The site on the anti-sigma F factor antagonist from Bacillota poses a mixed chemical problem: aromatic and aliphatic side chains on its helices sit among lysines, beside a loop with exposed backbone. A binder, here an antibody Fv, has to cover the greasy patch while accommodating the polar groups around it. All structures and binding outcomes below are computed predictions, not measurements.

Target: MVITTLINKGVLVVRVDGELDMHVTDDFRNTLDKCMDNTGIKEVILNLQRVEFIDSSGIGAILGRYKKIHFMGGSLCIVGIQPVVMRIFELSGLFKIIKTYPTETDAFTCL

Starting Fv: VH: QVQLVQSGAEVKKPGASVKVSCKASGYDFAAHPMHWVRQAPGQGLEWMGYIYSFLDLIKYNEKFRGKATMTSDTSASTAYMELSSLRSDDTAVYYCARQMFGSKSLDYWGQGTTVTVSS VL: DIVMTQSPSTLSASVGDRVTITCKASQDVRRFLAWYQQKPGKAPKLLISDKNRLQSGVPSRFSGSGSGTEFTLTISSLQPDDFATYFCQQGRSAPWTFGQGTKLEIK

Predicted starting complex, target first:
């Protein structure tokens, strides 16, 4: 799992490449927390366009970060959810609480 | 149809407690934070905090910490707010209001519960 | 706390007038600005979310504009039903805060 981050229009864009599973959830959590701490930014776009596998631990890590960001008064949205991983997002109820978009461009249009 | 129905008006003496209920229908209760907002007579709106049942998360306006206690019963789709040690300046209309999905705004409001504290 | 200041506090206008209400935030609130209408004895009603997103069932004569620290609610052609008090609200930072209100009186 490789994470790339950038700042665009005061928003922290987090791009994940690889699998998001139990082996990497601590790294994912720590990377996001460190980026937000270092930048002071609490508006986050999570880009999963290059993620073809997520298990329940990965979903839990996303929800844990959403809970933290929401408590801080920030916002989190997700872009690029692939069809192959769509079902675990549906079963988790994540679509009921977190906004999702096809692309980063779409997410910025709604910001 | 989204609907928030609050418990009826209350008249209390100073030092008493009151518990206001807010019954939600027409949506997934746990998926939306429920906010409480008060309006004293002739005054503006004051945010008290929210309860977010899906995340088991409560956020208080610090002004009301220790005065207000927010709880929910997800199986009954009902939010509660209890006010303790009532004083005359707690006299207000208390609203529950649902947070809009994907927004920091309140799209549906209960009818309000008038709490009157008289000596 | 982010202070929301509305102007004017009271506005008198005639049916058909174009009306503007201004809301100033003490800090940048980004898009997290909403407008509410409240009639006497009723709960507030959300008109506009995210600075300019008109809510379903709200007449198209209502519009929102602005960014950052200054926002405007506009009613393009005032109707008798628009007699109410209007509030802005920021959700950028806890505590969420409302403007003090603008009472719109129809002449």
């Amino acid at each position: 799992m490789v994470i790339t981050t950038l700042i665009n229009k005061g928003v922290l864009v987090v791009r994940v490449d690889g699998e998001l599973d139990m082996h990497v959830t601590d790294d994912f959590r720590n990377t996001l927390d460190k980026c937000m701490d270092n930048t002071g930014i609490k508006e986050v776009i999570l880009n999963l366009q290059r993620v073809e596998f997520i298990d329940s631990s990965g979903i839990g890590a996303i929800l844990g970060r959403y809970k933290k960001i929401h408590f801080m008064g920030g916002s989190l949205c997700i872009v690029g959810i692939q069809p192959v991983v769509m079902r675990i997002f549906e079963l988790s109820g994540l679509f009921k609480i977190i906004k999702t978009y096809p692309t980063e461009t779409d997410a910025f249009t709604c910001l | 149809q989204v609907q928030l129905v609050q418990s009826g008006a209350e008249v209390k003496k100073p030092g008493a407690s009151v518990k206001v209920s807010c019954k939600a229908s027409g949506y997934d209760f746990a998926a939306h934070p429920m906010h409480w907002v008060r309006q004293a007579p002739g005054q503006g709106l004051e945010w008290m905090g929210y309860i977010y049942s899906f995340l088991d998360l409560i956020k208080y306006n610090e002004k009301f910490r220790g005065k207000a206690t927010m709880t929910s019963d997800t199986s009954a789709s009902t939010a509660y707010m209890e006010l303790s040690s009532l004083r005359s300046d707690d006299t207000a209309v208390y609203y529950c209001a649902r947070q809009m999905f994907g927004s920091k705004s309140l799209d549906y409001w209960g009818q309000g519960t008038t709490v009157t504290v008289s000596s | 706390d982010i202070v929301m200041t509305q102007s004017p506090s009271t506005l008198s206008a005639s049916v058909g007038d174009r009306v503007t209400i201004t809301c100033k935030a003490s800090q940048d609130v980004r898009r997290f600005l909403a407008w509410y209408q409240q009639k006497p004895g009723k709960a507030p009603k959300l008109l506009i979310s995210d600075k300019n997103r008109l809510q379903s069932g709200v007449p198209s004569r209502f519009s929102g504009s602005g960014s950052g620290t200054e926002f405007t609610l506009t009613i393009s052609s005032l109707q008798p039903d628009d007699f109410a008090t209007y509030f802005c609200q920021q959700g950028r930072s806890a505590p969420w805060t409302f403007g003090q209100g603008t009472k719109l009186e129809i002449k």

Numbering runs sequentially along each chain, with no antibody scheme. Each round modifies the incumbent, the best design so far.

## Round 1

The variant with heavy-chain histidine 32 to tyrosine and glycine 102 to histidine is predicted to behave much like the incumbent. Position 32 makes no steady contact either way. In CDR-H3, His102 packs against target Lys99, which glycine only grazes, and hydrogen-bonds to target Tyr101. The added contacts bring no clear benefit, and neither swap is kept.

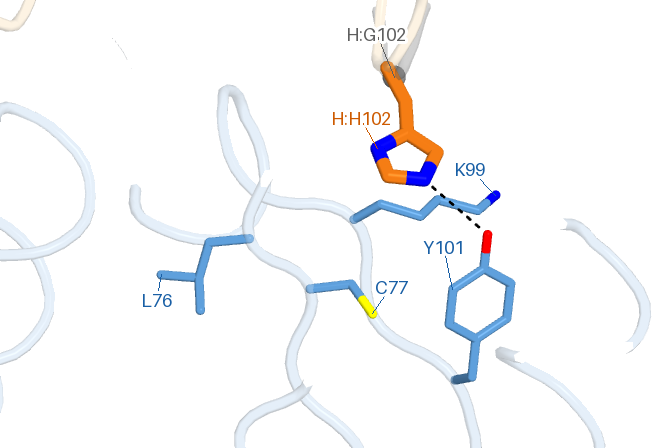
Heavy-chain glycine 102 to histidine, old residue in gray and new in orange, with target Leu76, Cys77, Lys99 and Tyr101 in blue. Only one of the repeated predictions is pictured each time, with dashes for its possible hydrogen bonds; the text follows the consensus of the predictions, so the two can differ.

## Round 2

The swap is light-chain serine 93 to glutamine, in CDR-L3. Predicted verdict: neutral. A glancing contact with target Lys42 disappears, while heavy-chain Phe54 gains one with target Gly93. Neither seems to matter much, and serine stays.

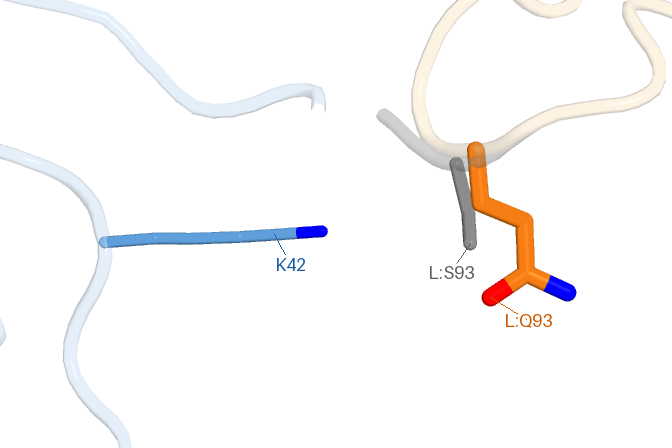
Light-chain serine 93 to glutamine, beside target Lys42.

## Round 3

Owing to heavy-chain lysine 59 to phenylalanine and glycine 102 to tyrosine, the modelled complex weakens sharply. In the incumbent, Lys59 rests on target Phe71 and Gly102 brushes target Lys99. The variant cannot be placed reliably, so contacts cannot show which swap is responsible. Both are dropped.

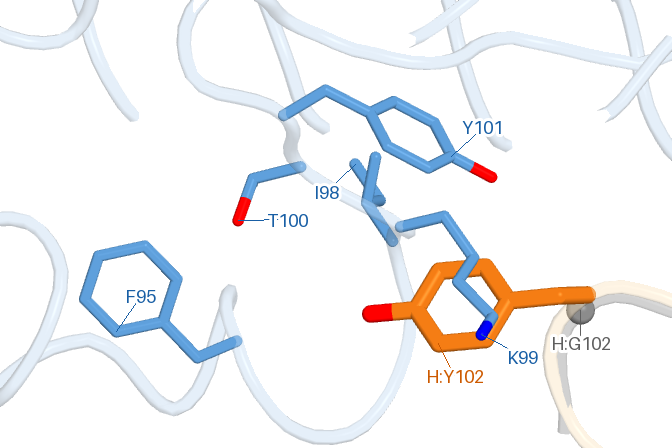
Heavy-chain glycine 102 to tyrosine, laid onto the incumbent's pose, with target Phe95, Ile98, Lys99, Thr100 and Tyr101.

## Round 4

The heavy-chain lysine 104 to tyrosine variant is predicted to bind the target far worse. Lys104, in CDR-H3, hydrogen-bonds to the backbone of target Gly73 and Gly74; with tyrosine, no dependable binding geometry emerges. A flexible chain ending in an ammonium group probably suits those carbonyls better than a rigid ring does. Lysine stays.

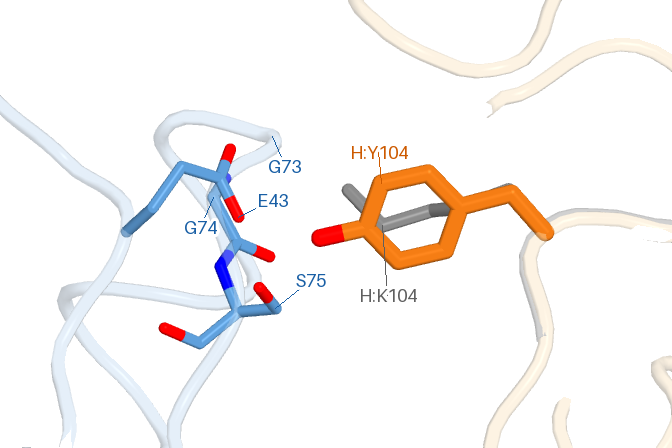
Heavy-chain lysine 104 to tyrosine, overlaid on the incumbent's pose, with target Glu43, Gly73, Gly74 and Ser75.

## Round 5

Where heavy-chain lysine 59 to phenylalanine is made alone, predicted affinity is preserved. Either side chain lies against target Phe71, though heavy-chain Leu57 loses contact with target Lys67. The swap is not kept, but it suggests that the loss in round 3 comes from heavy-chain Tyr102, alone or in combination.

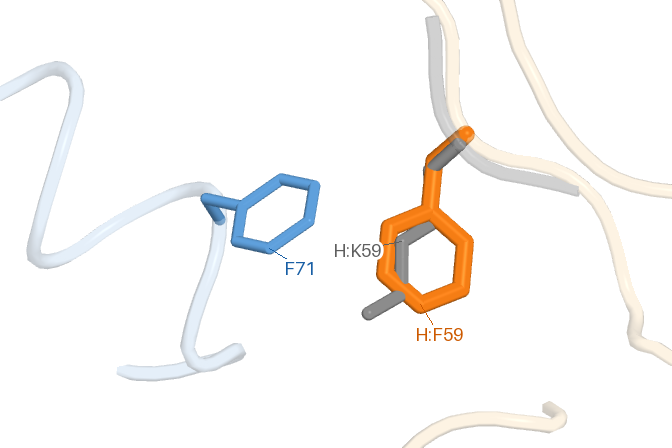
Heavy-chain lysine 59 to phenylalanine, beside target Phe71.

## Round 6

The variant with heavy-chain tyrosine 52 to phenylalanine behaves, in the prediction, as an improved binder. This CDR-H2 ring gives up its hydrogen bond to target Tyr66 but still sits against target Tyr66, His70 and Ile97. Its neighbours gain contacts: heavy-chain Phe54, Leu55 and Leu57 reach target Gly93, Ile97 and His70, respectively. Removing the hydroxyl plausibly lets the loop settle closer, which can be worth more than one hydrogen bond. This becomes the incumbent.

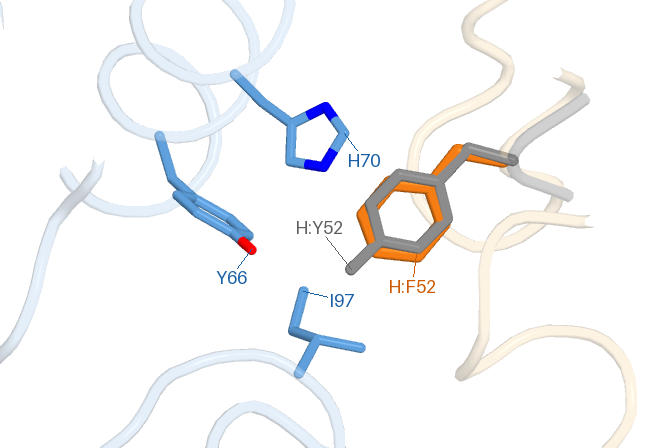
Heavy-chain tyrosine 52 to phenylalanine, with target Tyr66, His70 and Ile97.

## Round 7

Next is heavy-chain serine 53 to alanine. Computed verdict: neutral. Although the position lies between two contacting CDR-H2 rings, neither side chain steadily engages the target, so the hydroxyl seems dispensable. The incumbent stands.

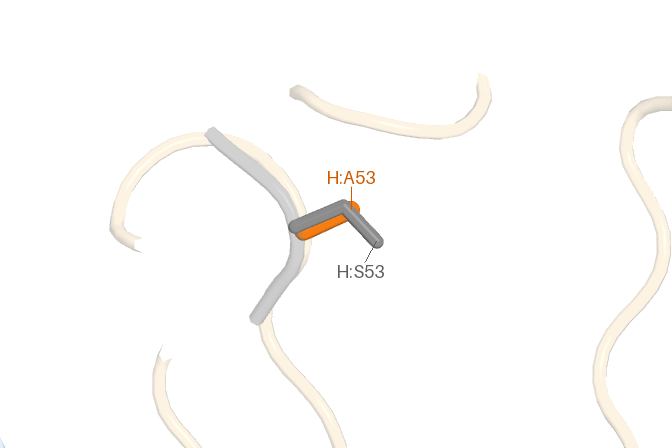
Heavy-chain serine 53 to alanine, with no target residue near enough to draw.

## Round 8

With heavy-chain leucine 55 to isoleucine and light-chain arginine 30 to leucine, the predicted complex weakens. Ile55 keeps its contacts with target Tyr66 and Lys67 but loses Ile97. In CDR-L1, Leu30 gives up arginine's faint contacts with target Lys9, Gly10, Val11 and Glu43. Heavy-chain Lys104 also trades its hydrogen bond to target Gly74 for a salt bridge with Glu43. Either swap could be responsible, and neither is kept.

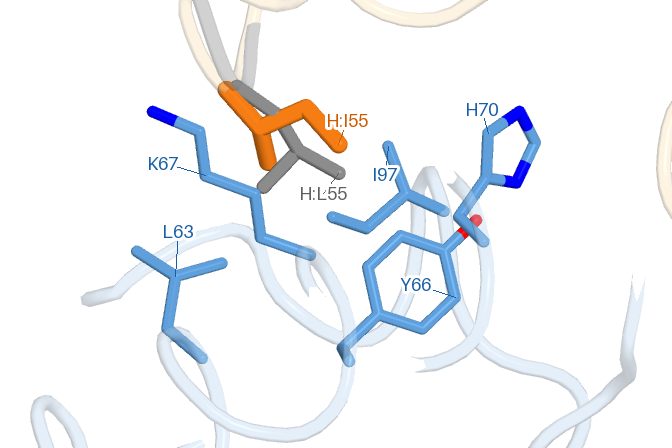
Heavy-chain leucine 55 to isoleucine, with target Leu63, Tyr66, Lys67, His70 and Ile97.

## Round 9

The light-chain lysine 51 to alanine variant is expected to bind about equally. This CDR-L2 position has no lasting target contact in either form, which fits the small effect of removing its charge. The incumbent is unchanged.

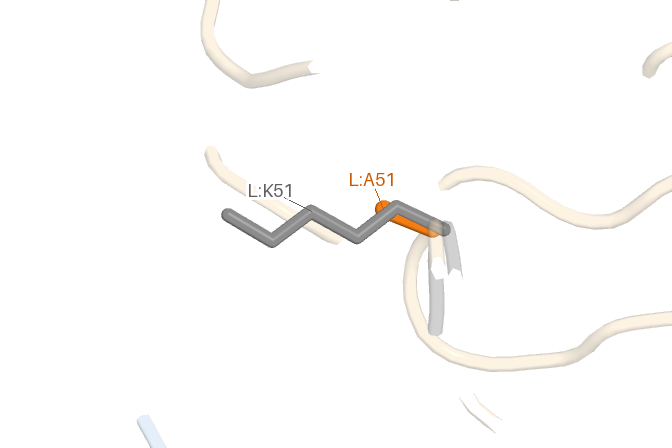
Light-chain lysine 51 to alanine, with no target residue in drawing range.

## Round 10

Where light-chain glycine 91 to serine is made, modelled affinity holds level. Neither residue steadily touches the target, and CDR-L3 apparently has room for a small side chain here. Glycine stays.

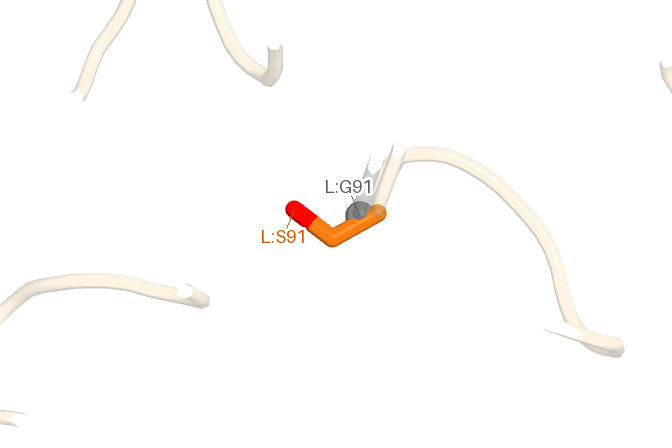
Light-chain glycine 91 to serine, with no target residue close enough to show.

## Round 11

The variant with only heavy-chain leucine 55 to isoleucine is predicted to be a compromised binder. It retains packing with target Tyr66 and Lys67 and the backbone hydrogen bond to Lys67, but exchanges target Ile97 for Leu63. Branching nearer the backbone probably fits this spot less well, despite similar hydrophobicity. This swap could by itself account for round 8, and leucine stays.

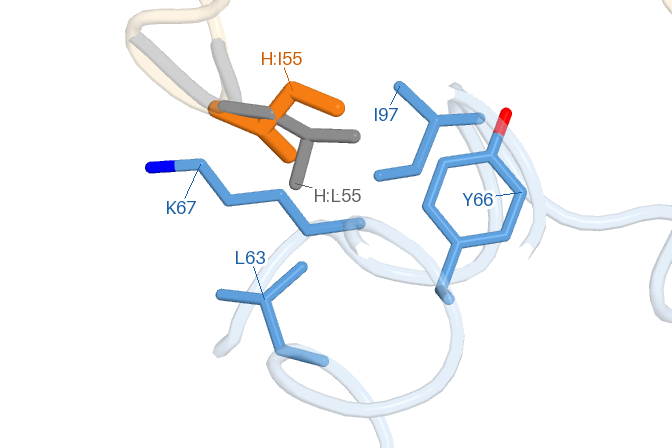
Heavy-chain leucine 55 to isoleucine, among target Leu63, Tyr66, Lys67 and Ile97.

## Round 12

The swap is light-chain proline 95 to threonine. Predicted verdict: gain. Neither residue holds a target contact, so contacts do not explain the result. Releasing proline's backbone constraint might let CDR-L3 sit more favorably, but that is conjecture. Thr95 joins the incumbent.

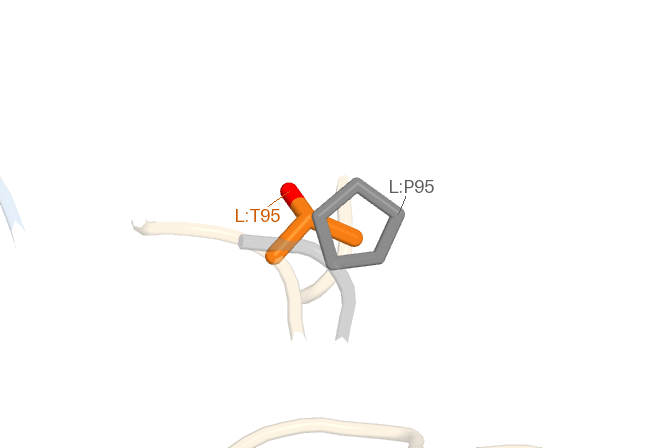
Light-chain proline 95 to threonine, with no target residue near enough to appear.

## Round 13

Owing to heavy-chain phenylalanine 101 to serine, the computed complex weakens. The CDR-H3 ring lies along target Lys96, Ile97, Ile98 and Lys99, whereas serine offers only a hydrogen bond to Lys99. Heavy-chain Leu57 also loses target His70. A small polar group apparently cannot replace that broad nonpolar contact, so phenylalanine stays.

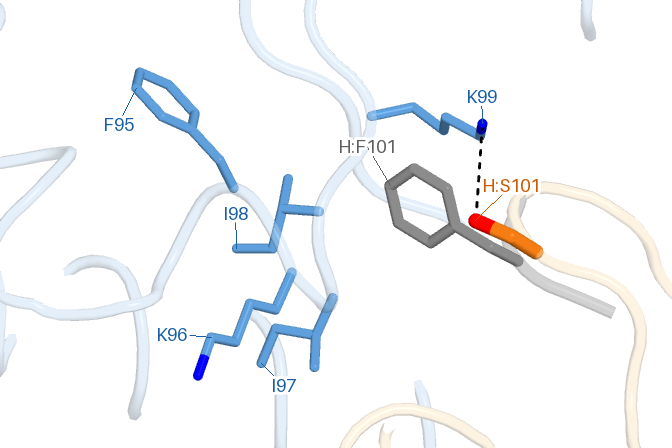
Heavy-chain phenylalanine 101 to serine, with target Phe95 through Lys99.

## Round 14

The variant with heavy-chain phenylalanine 54 to proline and leucine 55 to valine is predicted to bind far worse. In the incumbent, these residues together cover target Tyr66, Lys67, Gly93 and Ile97; the variant has no trustworthy placement. Both swaps shrink the packing surface, and proline may distort CDR-H2, but their effects cannot be separated. Both are discarded.

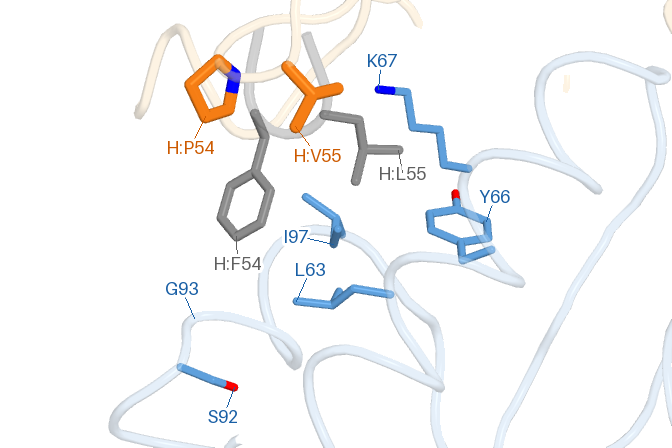
Heavy-chain phenylalanine 54 to proline and leucine 55 to valine, laid onto the incumbent's pose, with target Leu63, Tyr66, Lys67, Ser92, Gly93 and Ile97.

## Round 15

Where light-chain phenylalanine 32 to asparagine and lysine 51 to alanine are made together, predicted affinity climbs. Phe32, in CDR-L1, leans on target Glu43, while neither new residue makes steady contact. Light-chain Arg30 now packs against Glu43, and light-chain Ala94 forms a backbone-to-backbone hydrogen bond with target Met72. Three pairings go: light-chain Arg30 with target Lys9, light-chain Arg31 with target Leu111, and heavy-chain Leu57 with target His70.

Ala51 alone is neutral on an earlier incumbent in round 9, which points to Asn32 or the combination. Removing a bulky ring beside a carboxylate may let the light-chain loops reseat. Both swaps are carried forward.

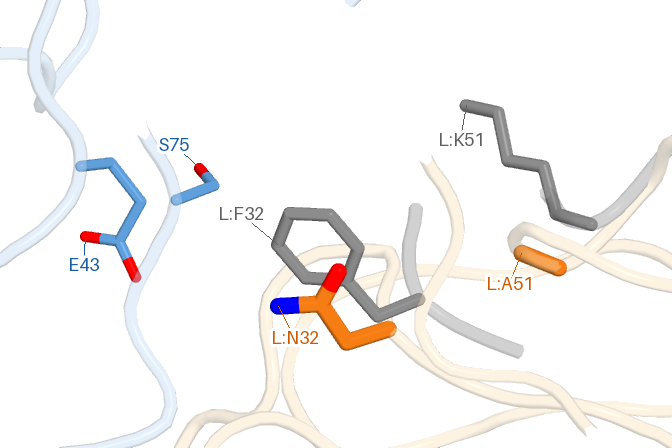
Light-chain phenylalanine 32 to asparagine and lysine 51 to alanine, with target Glu43 and Ser75.

## Round 16

The variant with light-chain glycine 91 to leucine is modelled as a poorer binder. Both residues merely graze target Gly73, but light-chain Ala94 loses its hydrogen bond and packing with target Met72. A new hydrogen bond from heavy-chain Gln99 to target His70 seems not to compensate. Since serine is tolerated in round 10, leucine's bulk probably displaces CDR-L3. Glycine stays.

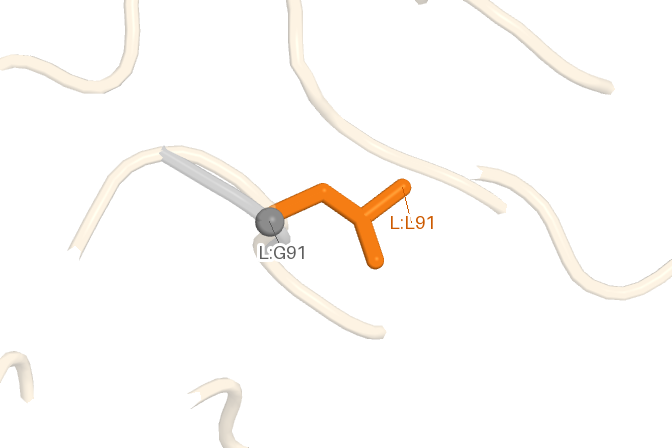
Light-chain glycine 91 to leucine, with no target residue drawn.

## The resulting design

The best design comes from round 15 and is predicted to bind far better than the start. It carries heavy-chain Phe52 and light-chain Asn32, Ala51 and Thr95.

Final Fv: VH: QVQLVQSGAEVKKPGASVKVSCKASGYDFAAHPMHWVRQAPGQGLEWMGYIFSFLDLIKYNEKFRGKATMTSDTSASTAYMELSSLRSDDTAVYYCARQMFGSKSLDYWGQGTTVTVSS VL: DIVMTQSPSTLSASVGDRVTITCKASQDVRRNLAWYQQKPGKAPKLLISDANRLQSGVPSRFSGSGSGTEFTLTISSLQPDDFATYFCQQGRSATWTFGQGTKLEIK

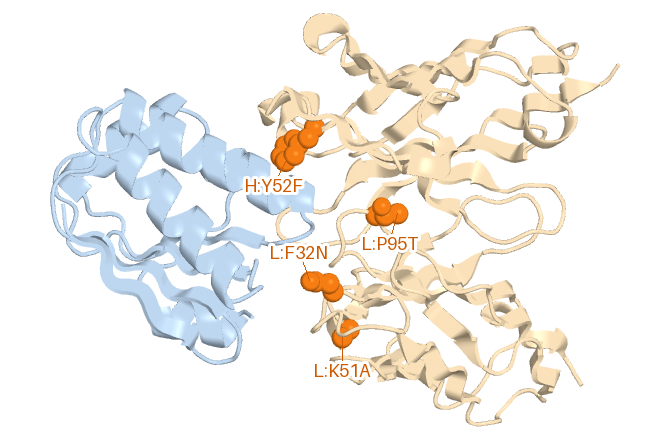
The final complex, target in pale blue and binder in pale orange, with side chains that differ from the start as orange spheres.

## What this target wants

The predictions favor a hydrophobic heavy-chain core. Phe52, Phe54 and Leu55 cover the surface around target Tyr66 and Ile97, with phenylalanine preferred over tyrosine at 52 and leucine over isoleucine at 55. Heavy-chain Phe101 supplies a broad ring along target Lys96 to Lys99, while heavy-chain position 59 accepts lysine or phenylalanine against target Phe71.

Around that core, they favor polar contacts with the target's backbone: heavy-chain Lys104 to Gly73 and Gly74, and light-chain Ala94 to Met72. Salt bridges from heavy-chain Asp28 to target Lys96 and light-chain Arg92 to target Glu43 are present but untested. The preferred light-chain residues are a small one at 91, threonine at 95, and asparagine at 32 together with alanine at 51.

The predictions argue against tyrosine at heavy-chain 104 and probably 102, serine at heavy-chain 101, proline and valine together at heavy-chain 54 and 55, and bulk at light-chain 91. An extra hydrogen bond is not, by itself, a sign of better predicted binding here.